Client: Which surface does this minibinder cover on Drosophila melanogaster peptidoglycan-recognition protein LB?

The target sequence: QHMQQANLGDGVATARLLSRSDWGARLPKSVEHFQGPAPYVIIHHSYMPAVCYSTPDCMKSMRDMQDFHQLERGWNDIGYSFGIGGDGMIYTGRGFNVIGAHAPKYNDKSVGIVLIGDWRTELPPKQMLDAAKNLIAFGVFKGYIDPAYKLLGHRQVRDTECPGGRLFAEISSWPHFTHINDTEGVSSTTAPVVPHVHPQAAAPQKPHQSPPAAPKV

The starting binder: SDPDEEIFKVMSFIAKIMEVLWREYLRALAGSSDPGEAEREYMRKVLETFRRIREALEARASQ

Co-folded model of the target and the binder:
Amino acid sequence: QHMQQANLGDGVATARLLSRSDWGARLPKSVEHFQGPAPYVIIHHSYMPAVCYSTPDCMKSMRDMQDFHQLERGWNDIGYSFGIGGDGMIYTGRGFNVIGAHAPKYNDKSVGIVLIGDWRTELPPKQMLDAAKNLIAFGVFKGYIDPAYKLLGHRQVRDTECPGGRLFAEISSWPHFTHINDTEGVSSTTAPVVPHVHPQAAAPQKPHQSPPAAPKV
Amino acid sequence: SDPDEEIFKVMSFIAKIMEVLWREYLRALAGSSDPGEAEREYMRKVLETFRRIREALEARASQ
């Protein structure tokens, strides 16, 4: 509805969450839900499209990703739960508690967040990093994300460079970052892990996952 | 009048508190013979912070 441009100053504005109608999303072909709260948060970069710095450009980037995923890959919808633009705004993709198409084996138990851009060698601007952190805090506060969630980068659960080496190094210092390598069944023991405060005694029965995520991006 | 919008405005504050508590946890972990206690203390503080903020927002929303 109301579009507000995020300011970079601490005392003026915070990142804002934009709805699917705000960026002109198509309807999903189908929607399948999972029982929350999600035990995982997985960070991605888009690689392409490149970073956008105005809200109109970022809305277009969201539409372009949805087009690619729906029309060329045949997926139900854009694969990510949320997108983060270089304008500092948060764009609703599939949203909370909807099965994603961003990380095989994790789509039905995670929130997938894409930071729009190529973050292999450059760090995203501060407003993007802050928006991602704010979204996670919001999800925990609202009960969509387990307070003991594990924070992962996409490369830890699939053979990919995503979310880019520079962004991956950054998120390695964030709260709840978990050292695992689930591409070959290897777990890390070298970093703090916060899974035990609220272990999920049994994950709810999950619907069938969406088609596999797109090849490495 | 939108409680969700007001909650979202404070989320940067919550995120910063979580970073402070996380750094305290890492320091406690590095110096501790009881890593499980350091973890429980961290989670206790996180959940208490969320409770206080929820109570404050609920009180404000009822005005």
């Amino acid at each position: 509805q109301h579009m507000q441009q995020a300011n970079l100053g601490d005392g003026v504005a915070t990142a804002r969450l934009l709805s699917r109608s705000d960026w002109g999303a198509r309807l999903p072909k189908s929607v399948e839900h999972f029982q929350g709260p999600a035990p995982y948060v997985i960070i991605h970069h888009s690689y392409m499209p490149a970073v956008c710095y105005s809200t109109p450009d970022c809305m277009k980037s969201m539409r372009d990703m949805q087009d690619f995923h729906q029309l060329e890959r045949g997926w139900n919808d854009i694969g990510y739960s949320f997108g983060i633009g270089g304008d500092g705004m948060i764009y609703t993709g599939r949203g909370f508690n909807v099965i994603g198409a961003h990380a095989p084996k994790y789509n039905d138990k995670s929130v997938g967040i894409v930071l729009i851009g190529d973050w292999r060698t450059e760090l995203p601007p501060k407003q993007m990093l802050d928006a991602a952190k704010n979204l996670i805090a919001f999800g925990v506060f609202k009960g969509y994300i387990d307070p003991a969630y594990k924070l992962l980068g996409h490369r830890q659960v699939r053979d990919t460079e995503c979310p880019g080496g520079r962004l991956f190094a950054e998120i390695s210092s964030w709260p709840h970052f978990t050292h695992i390598n689930d591409t070959e069944g290897v777990s890390s023991t070298t970093a703090p892990v916060v899974p035990h405060v609220h272990p999920q005694a049994a994950a709810p029965q999950k619907p069938h996952q969406s088609p596999p995520a797109a090849p490495k991006v | 009048s939108d409680p969700d919008e007001e909650i979202f405005k404070v989320m940067s504050f919550i995120a910063k508190i979580m970073e402070v508590l996380w750094r305290e946890y890492l320091r406690a972990l590095a110096g501790s013979s009881d890593p499980g206690e350091a973890e429980r203390e961290y989670m206790r503080k996180v959940l208490e912070t969320f409770r206080r903020i929820r109570e404050a927002l609920e009180a404000r929303a009822s005005q």

Consultant: Its two helices cover a largely hydrophobic target helix bearing Ala137, Phe138, Val140 and Phe141, plus neighbouring strands and loops. Every structure and binding outcome here is computed, not measured. Each design is compared with its parent, the best design so far.

Client: What happens with Trp22Ile and Glu39Met?

Consultant: The predicted effect is strongly negative. Trp22, in the binder's first helix, rests against target Pro175 and His176. Isoleucine loses those contacts, and the binder sits differently. Position 39 has no lasting contact either way, so the missing indole ring is the likelier cause, though it is not isolated.

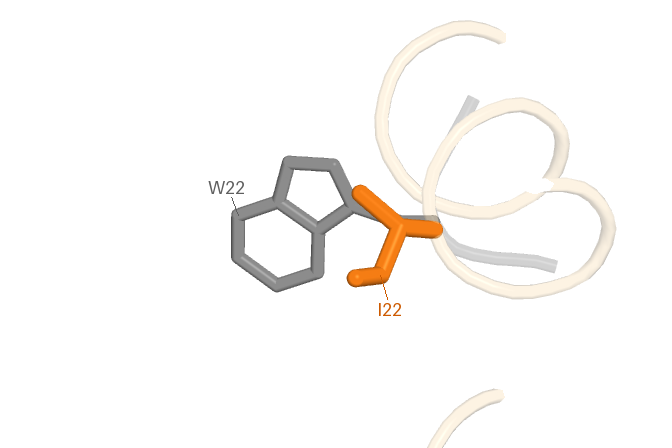
Trp22Ile, with the old binder overlaid on the new pose, the old side chain gray, the new orange, and no target residue (otherwise blue) near enough to draw. The close-ups each come from a single predicted structure, whose polar contacts are dashed; the text goes by what most predictions agree on, which may be fewer bonds.

Client: And Trp22Met with Glu39Val?

Consultant: This design underperforms badly in silico. Neither new residue holds the target, the binder shifts, and its Glu19 loses a salt bridge to target Lys133. Flexible methionine apparently cannot replace a broad, flat ring.

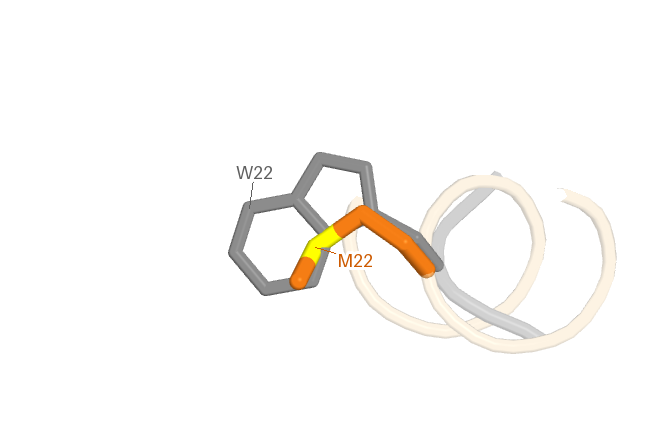
Trp22Met, with the old binder overlaid on the new pose and no target residue in range.

Client: What about Tyr42His alone?

Consultant: It is far less likely to bind, by the model. Tyr42, in the binder's second helix, lies against target His176 and hydrogen-bonds to it. With histidine, no reliable placement emerges, perhaps because the shorter side chain lacks the tyrosine hydroxyl's reach.

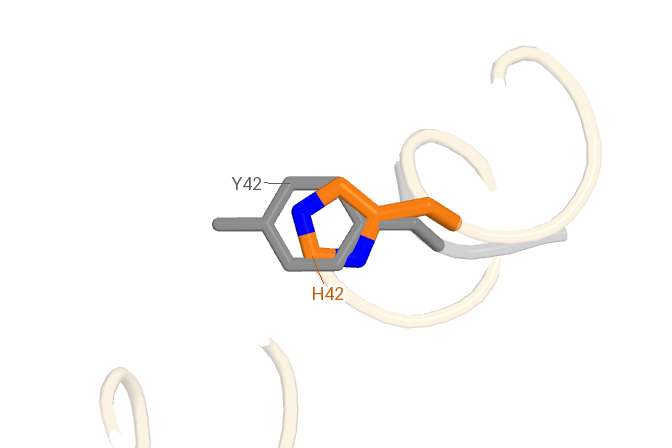
Tyr42His, with the old binder overlaid on the new pose and no target residue nearby.

Client: How does Met18Tyr fare?

Consultant: The predicted effect is neutral, so the parent stays. Tyrosine settles against target Pro175 and His176, which methionine only grazes. Binder Glu19 and Ile53 each lose a contact, possibly cancelling the gain.

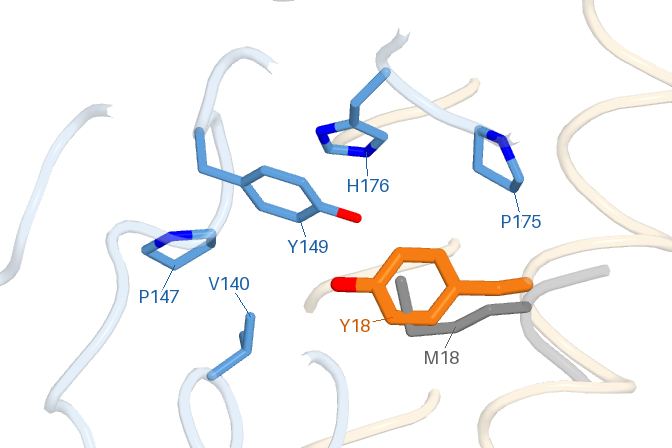
Met18Tyr beside target Val140, Pro147, Tyr149, Pro175 and His176.

Client: What about Ser12Tyr, Trp22Ile and Phe50Met together?

Consultant: They underperform heavily in silico, leaving no dependable pose. In the parent, Ser12 skims target Thr14 and Asn134, while Phe50 covers target Val140 and Phe141. Removing two interface aromatics plausibly hurts, but the mutations cannot be separated.

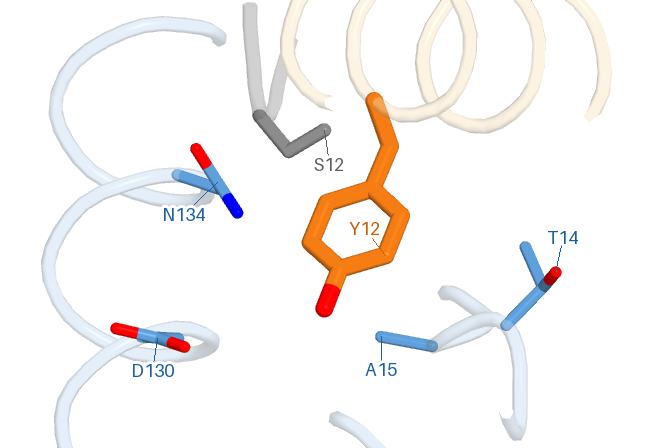
Ser12Tyr beside target Thr14, Ala15, Asp130 and Asn134.

Client: And Trp22Leu, Leu47Thr and Phe50Leu?

Consultant: By the model, binding becomes far less likely, and the binder's position is uncertain. Two rings give way to smaller leucines, and polar threonine replaces the leucine lying on target Pro147. Together they probably remove too much hydrophobic surface.

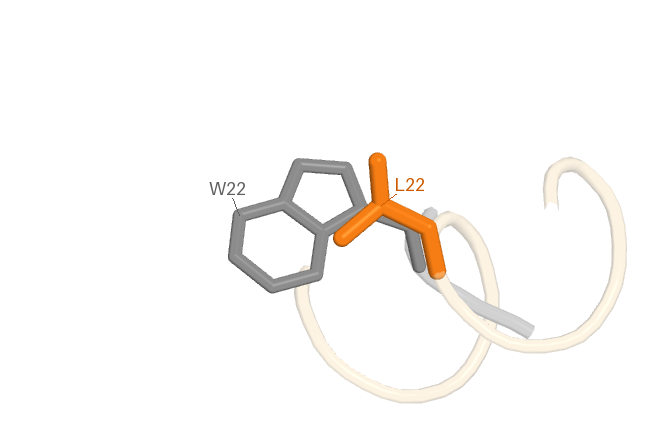
Trp22Leu, with the old binder overlaid on the new pose and no target residue close enough to show.

Client: What do Ser12Gln and Phe50Tyr do?

Consultant: Their predicted effect is strongly positive, and this design becomes the parent. Tyr50 keeps the ring against target Val140 and Phe141, adding a hydroxyl that may suit a partly exposed site. Gln12 only brushes target Ala13 and Asn134, and binder Phe8 gains contact with target Leu135. These small differences neither explain so large a gain nor show which mutation supplies it.

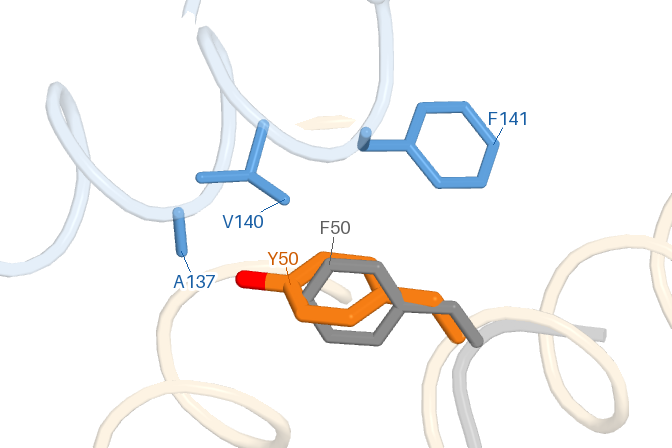
Phe50Tyr beside target Ala137, Val140 and Phe141.

Client: How about Phe8Met?

Consultant: It outperforms the parent in silico and is carried forward. This first-helix residue still sits against target Ile90, Asn134 and Phe138, but gives up Leu135. Both side chains suit a mostly nonpolar patch, and the contacts leave methionine's advantage unexplained.

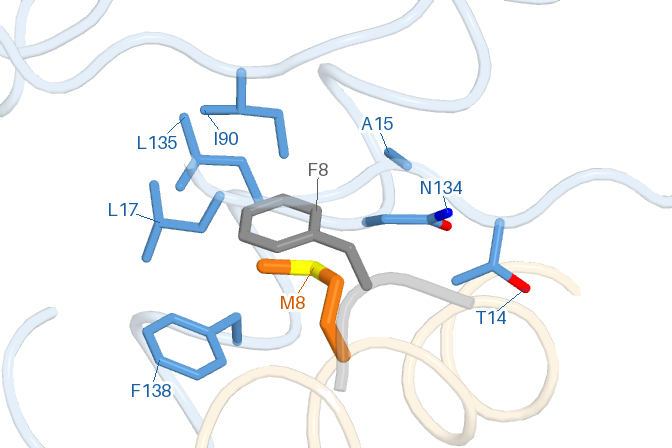
Phe8Met with target residues including Ile90, Asn134, Leu135 and Phe138.

Client: What follows from Lys9Arg, Ile14Val and Ile53Ala?

Consultant: The design is slightly more likely to bind, by the model, so all three are kept. Arg9 and Val14 touch target Thr14 and Ala137, respectively, more lightly than before, and position 53 remains marginal to target Phe141. Binder Glu19 gains packing against target Lys133, which might contribute.

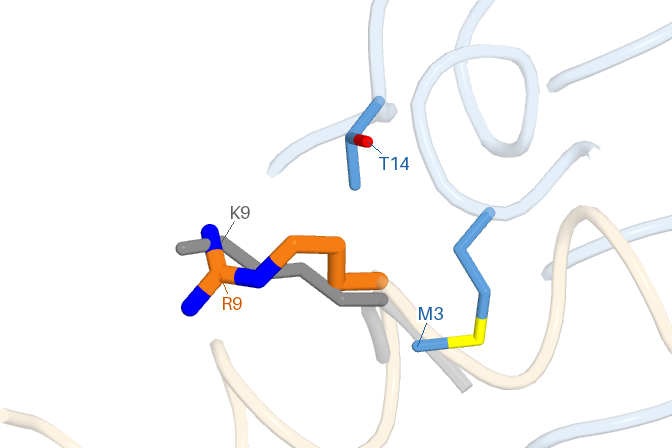
Lys9Arg beside target Met3 and Thr14.

Client: And Ser32Gly with Tyr42His?

Consultant: The predicted effect is sharply negative, with no trustworthy pose. Binder Ser32 lies in a loop without lasting target contact. Since Tyr42His is also damaging alone, losing the grip on target His176 is the probable cause.

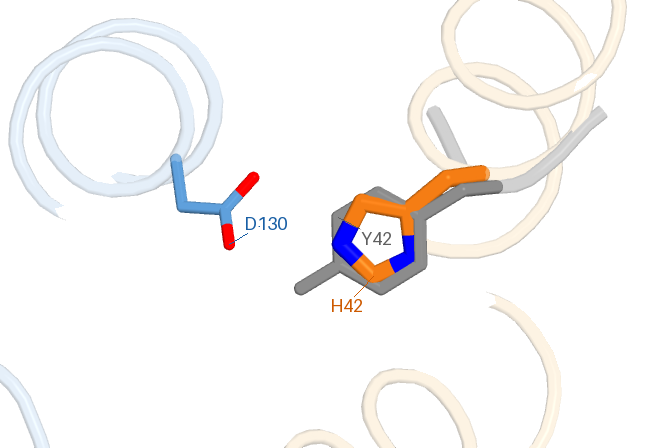
Tyr42His near target Asp130, with the old binder overlaid on the new pose.

Client: What about Ser33Met and Ser62Ala?

Consultant: The design roughly matches the parent in silico and is not kept. These positions, in the binder's loop and near its second helix's end, make no persistent target contact before or after, which probably explains the tolerance.

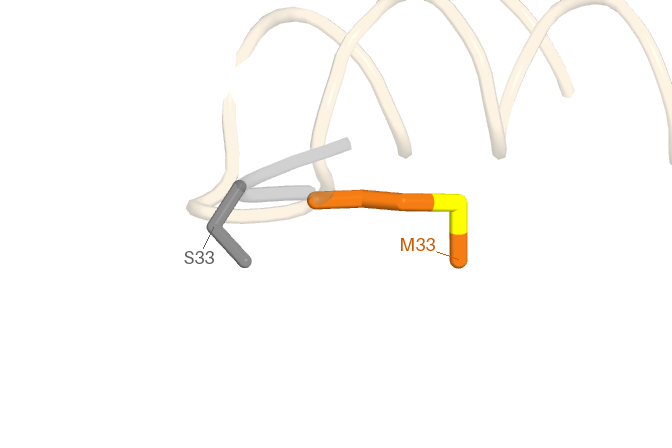
Ser33Met, with no target residue near enough to draw.

Client: How do Glu6Leu, Glu39Tyr and Ser62Ala fare?

Consultant: Binding is about equally likely, by the model, and the parent stays. Neither glutamate engages the target. Leu6 and Tyr39 merely graze target Met3 and Ala148, respectively, apparently too lightly to matter, and Ala62 stays clear.

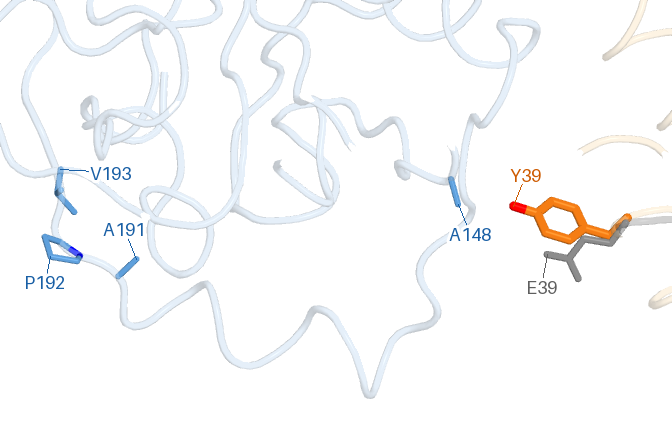
Glu39Tyr beside target Ala148, Ala191, Pro192 and Val193.

Client: What does the reversal Met8Phe do?

Consultant: Its predicted effect is negligible, so methionine remains. Phenylalanine keeps target Ile90, Asn134 and Phe138, trading Thr14 for Leu17, while binder Asp4 loses its salt bridge to target Lys142. Methionine's earlier edge may therefore depend on the surrounding sequence, or be less firm than it seemed.

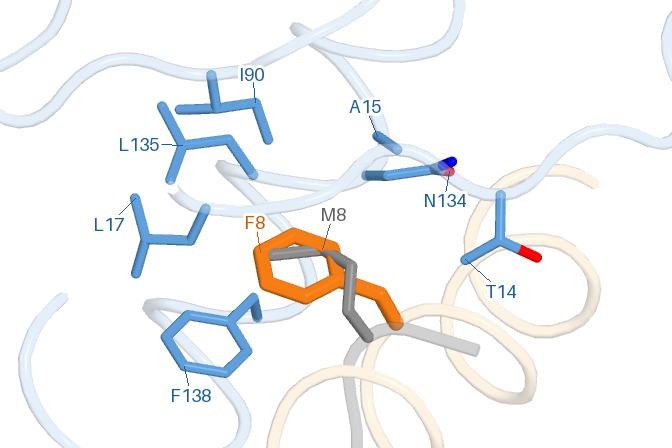
Met8Phe with target residues including Thr14, Leu17, Ile90 and Phe138.

Client: And Glu6Leu with Glu39Tyr?

Consultant: The pair performs about level with the parent in silico and is dropped. Leu6, like the glutamate it replaces, finds no stable partner, and Tyr39 only skims target Ala148. Both sites appear peripheral.

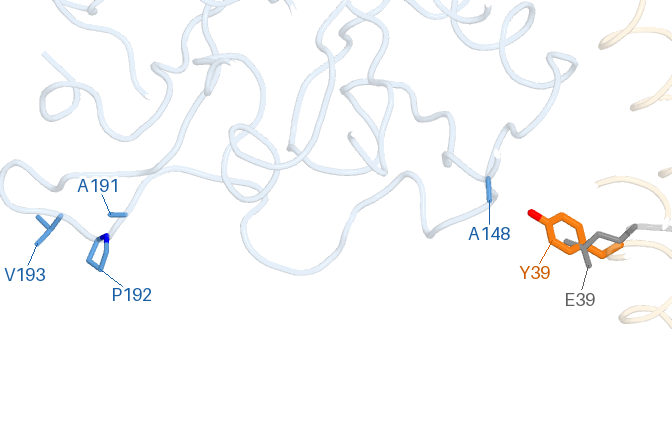
Glu39Tyr near target Ala148, Ala191, Pro192 and Val193.

Client: What about Met8Phe, Met18Ile and Met43Ser?

Consultant: The predicted effect is neutral, leaving the parent in place. Phe8 occupies much the same patch as methionine, and Ile18 makes fuller contact with target Pro175. Small, polar Ser43 loses target Pro147 and Ala148, so gains and losses may balance.

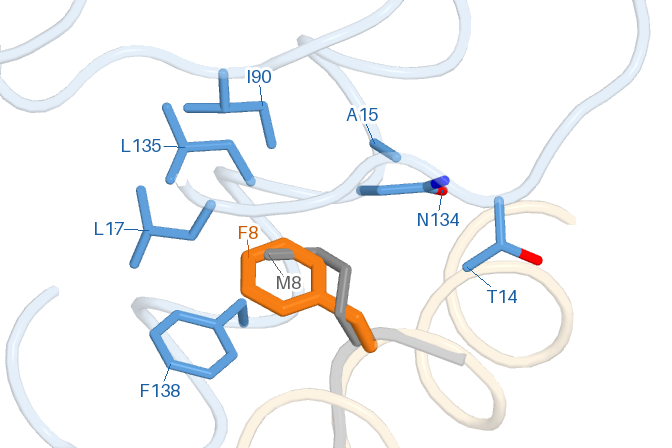
Met8Phe with target residues including Leu17, Ile90, Leu135 and Phe138.

Client: Which design is best overall?

Consultant: The one carrying Phe8Met, Lys9Arg, Ser12Gln, Ile14Val, Phe50Tyr and Ile53Ala. It far outperforms the start in silico, with a confidently modelled interface.

Its sequence: SDPDEEIMRVMQFVAKIMEVLWREYLRALAGSSDPGEAEREYMRKVLETYRRAREALEARASQ

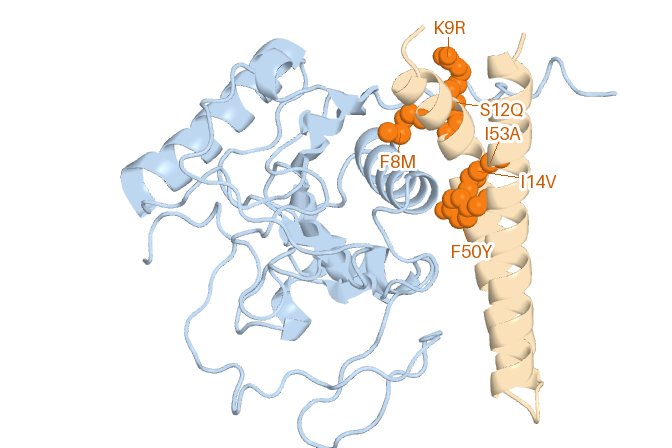
The final complex, with the target pale blue, the binder pale orange and side chains differing from the start as orange spheres.

Client: So what does this target want from a binder?

Consultant: The predictions favor binder Trp22 against target Pro175 and His176, Tyr42 hydrogen-bonded to that histidine, and Tyr50 over target Ala137, Val140 and Phe141. Tyr50 shares its credit with Gln12, which hydrogen-bonds to target Thr14 in the final model.

Nonpolar binder residues 7, 8 and 11 cover the region around target Phe138, with methionine or phenylalanine acceptable at 8. Binder Asp4 and Glu19 pair with target Lys142 and Lys133, and binder Arg54 hydrogen-bonds to the target's Phe141 backbone, though no design varies those three.

The predictions disfavor histidine at 42 and every design replacing Trp22 with a non-aromatic residue, while extra hydrophobic bulk at peripheral positions 6, 33 and 39 brings no expected benefit.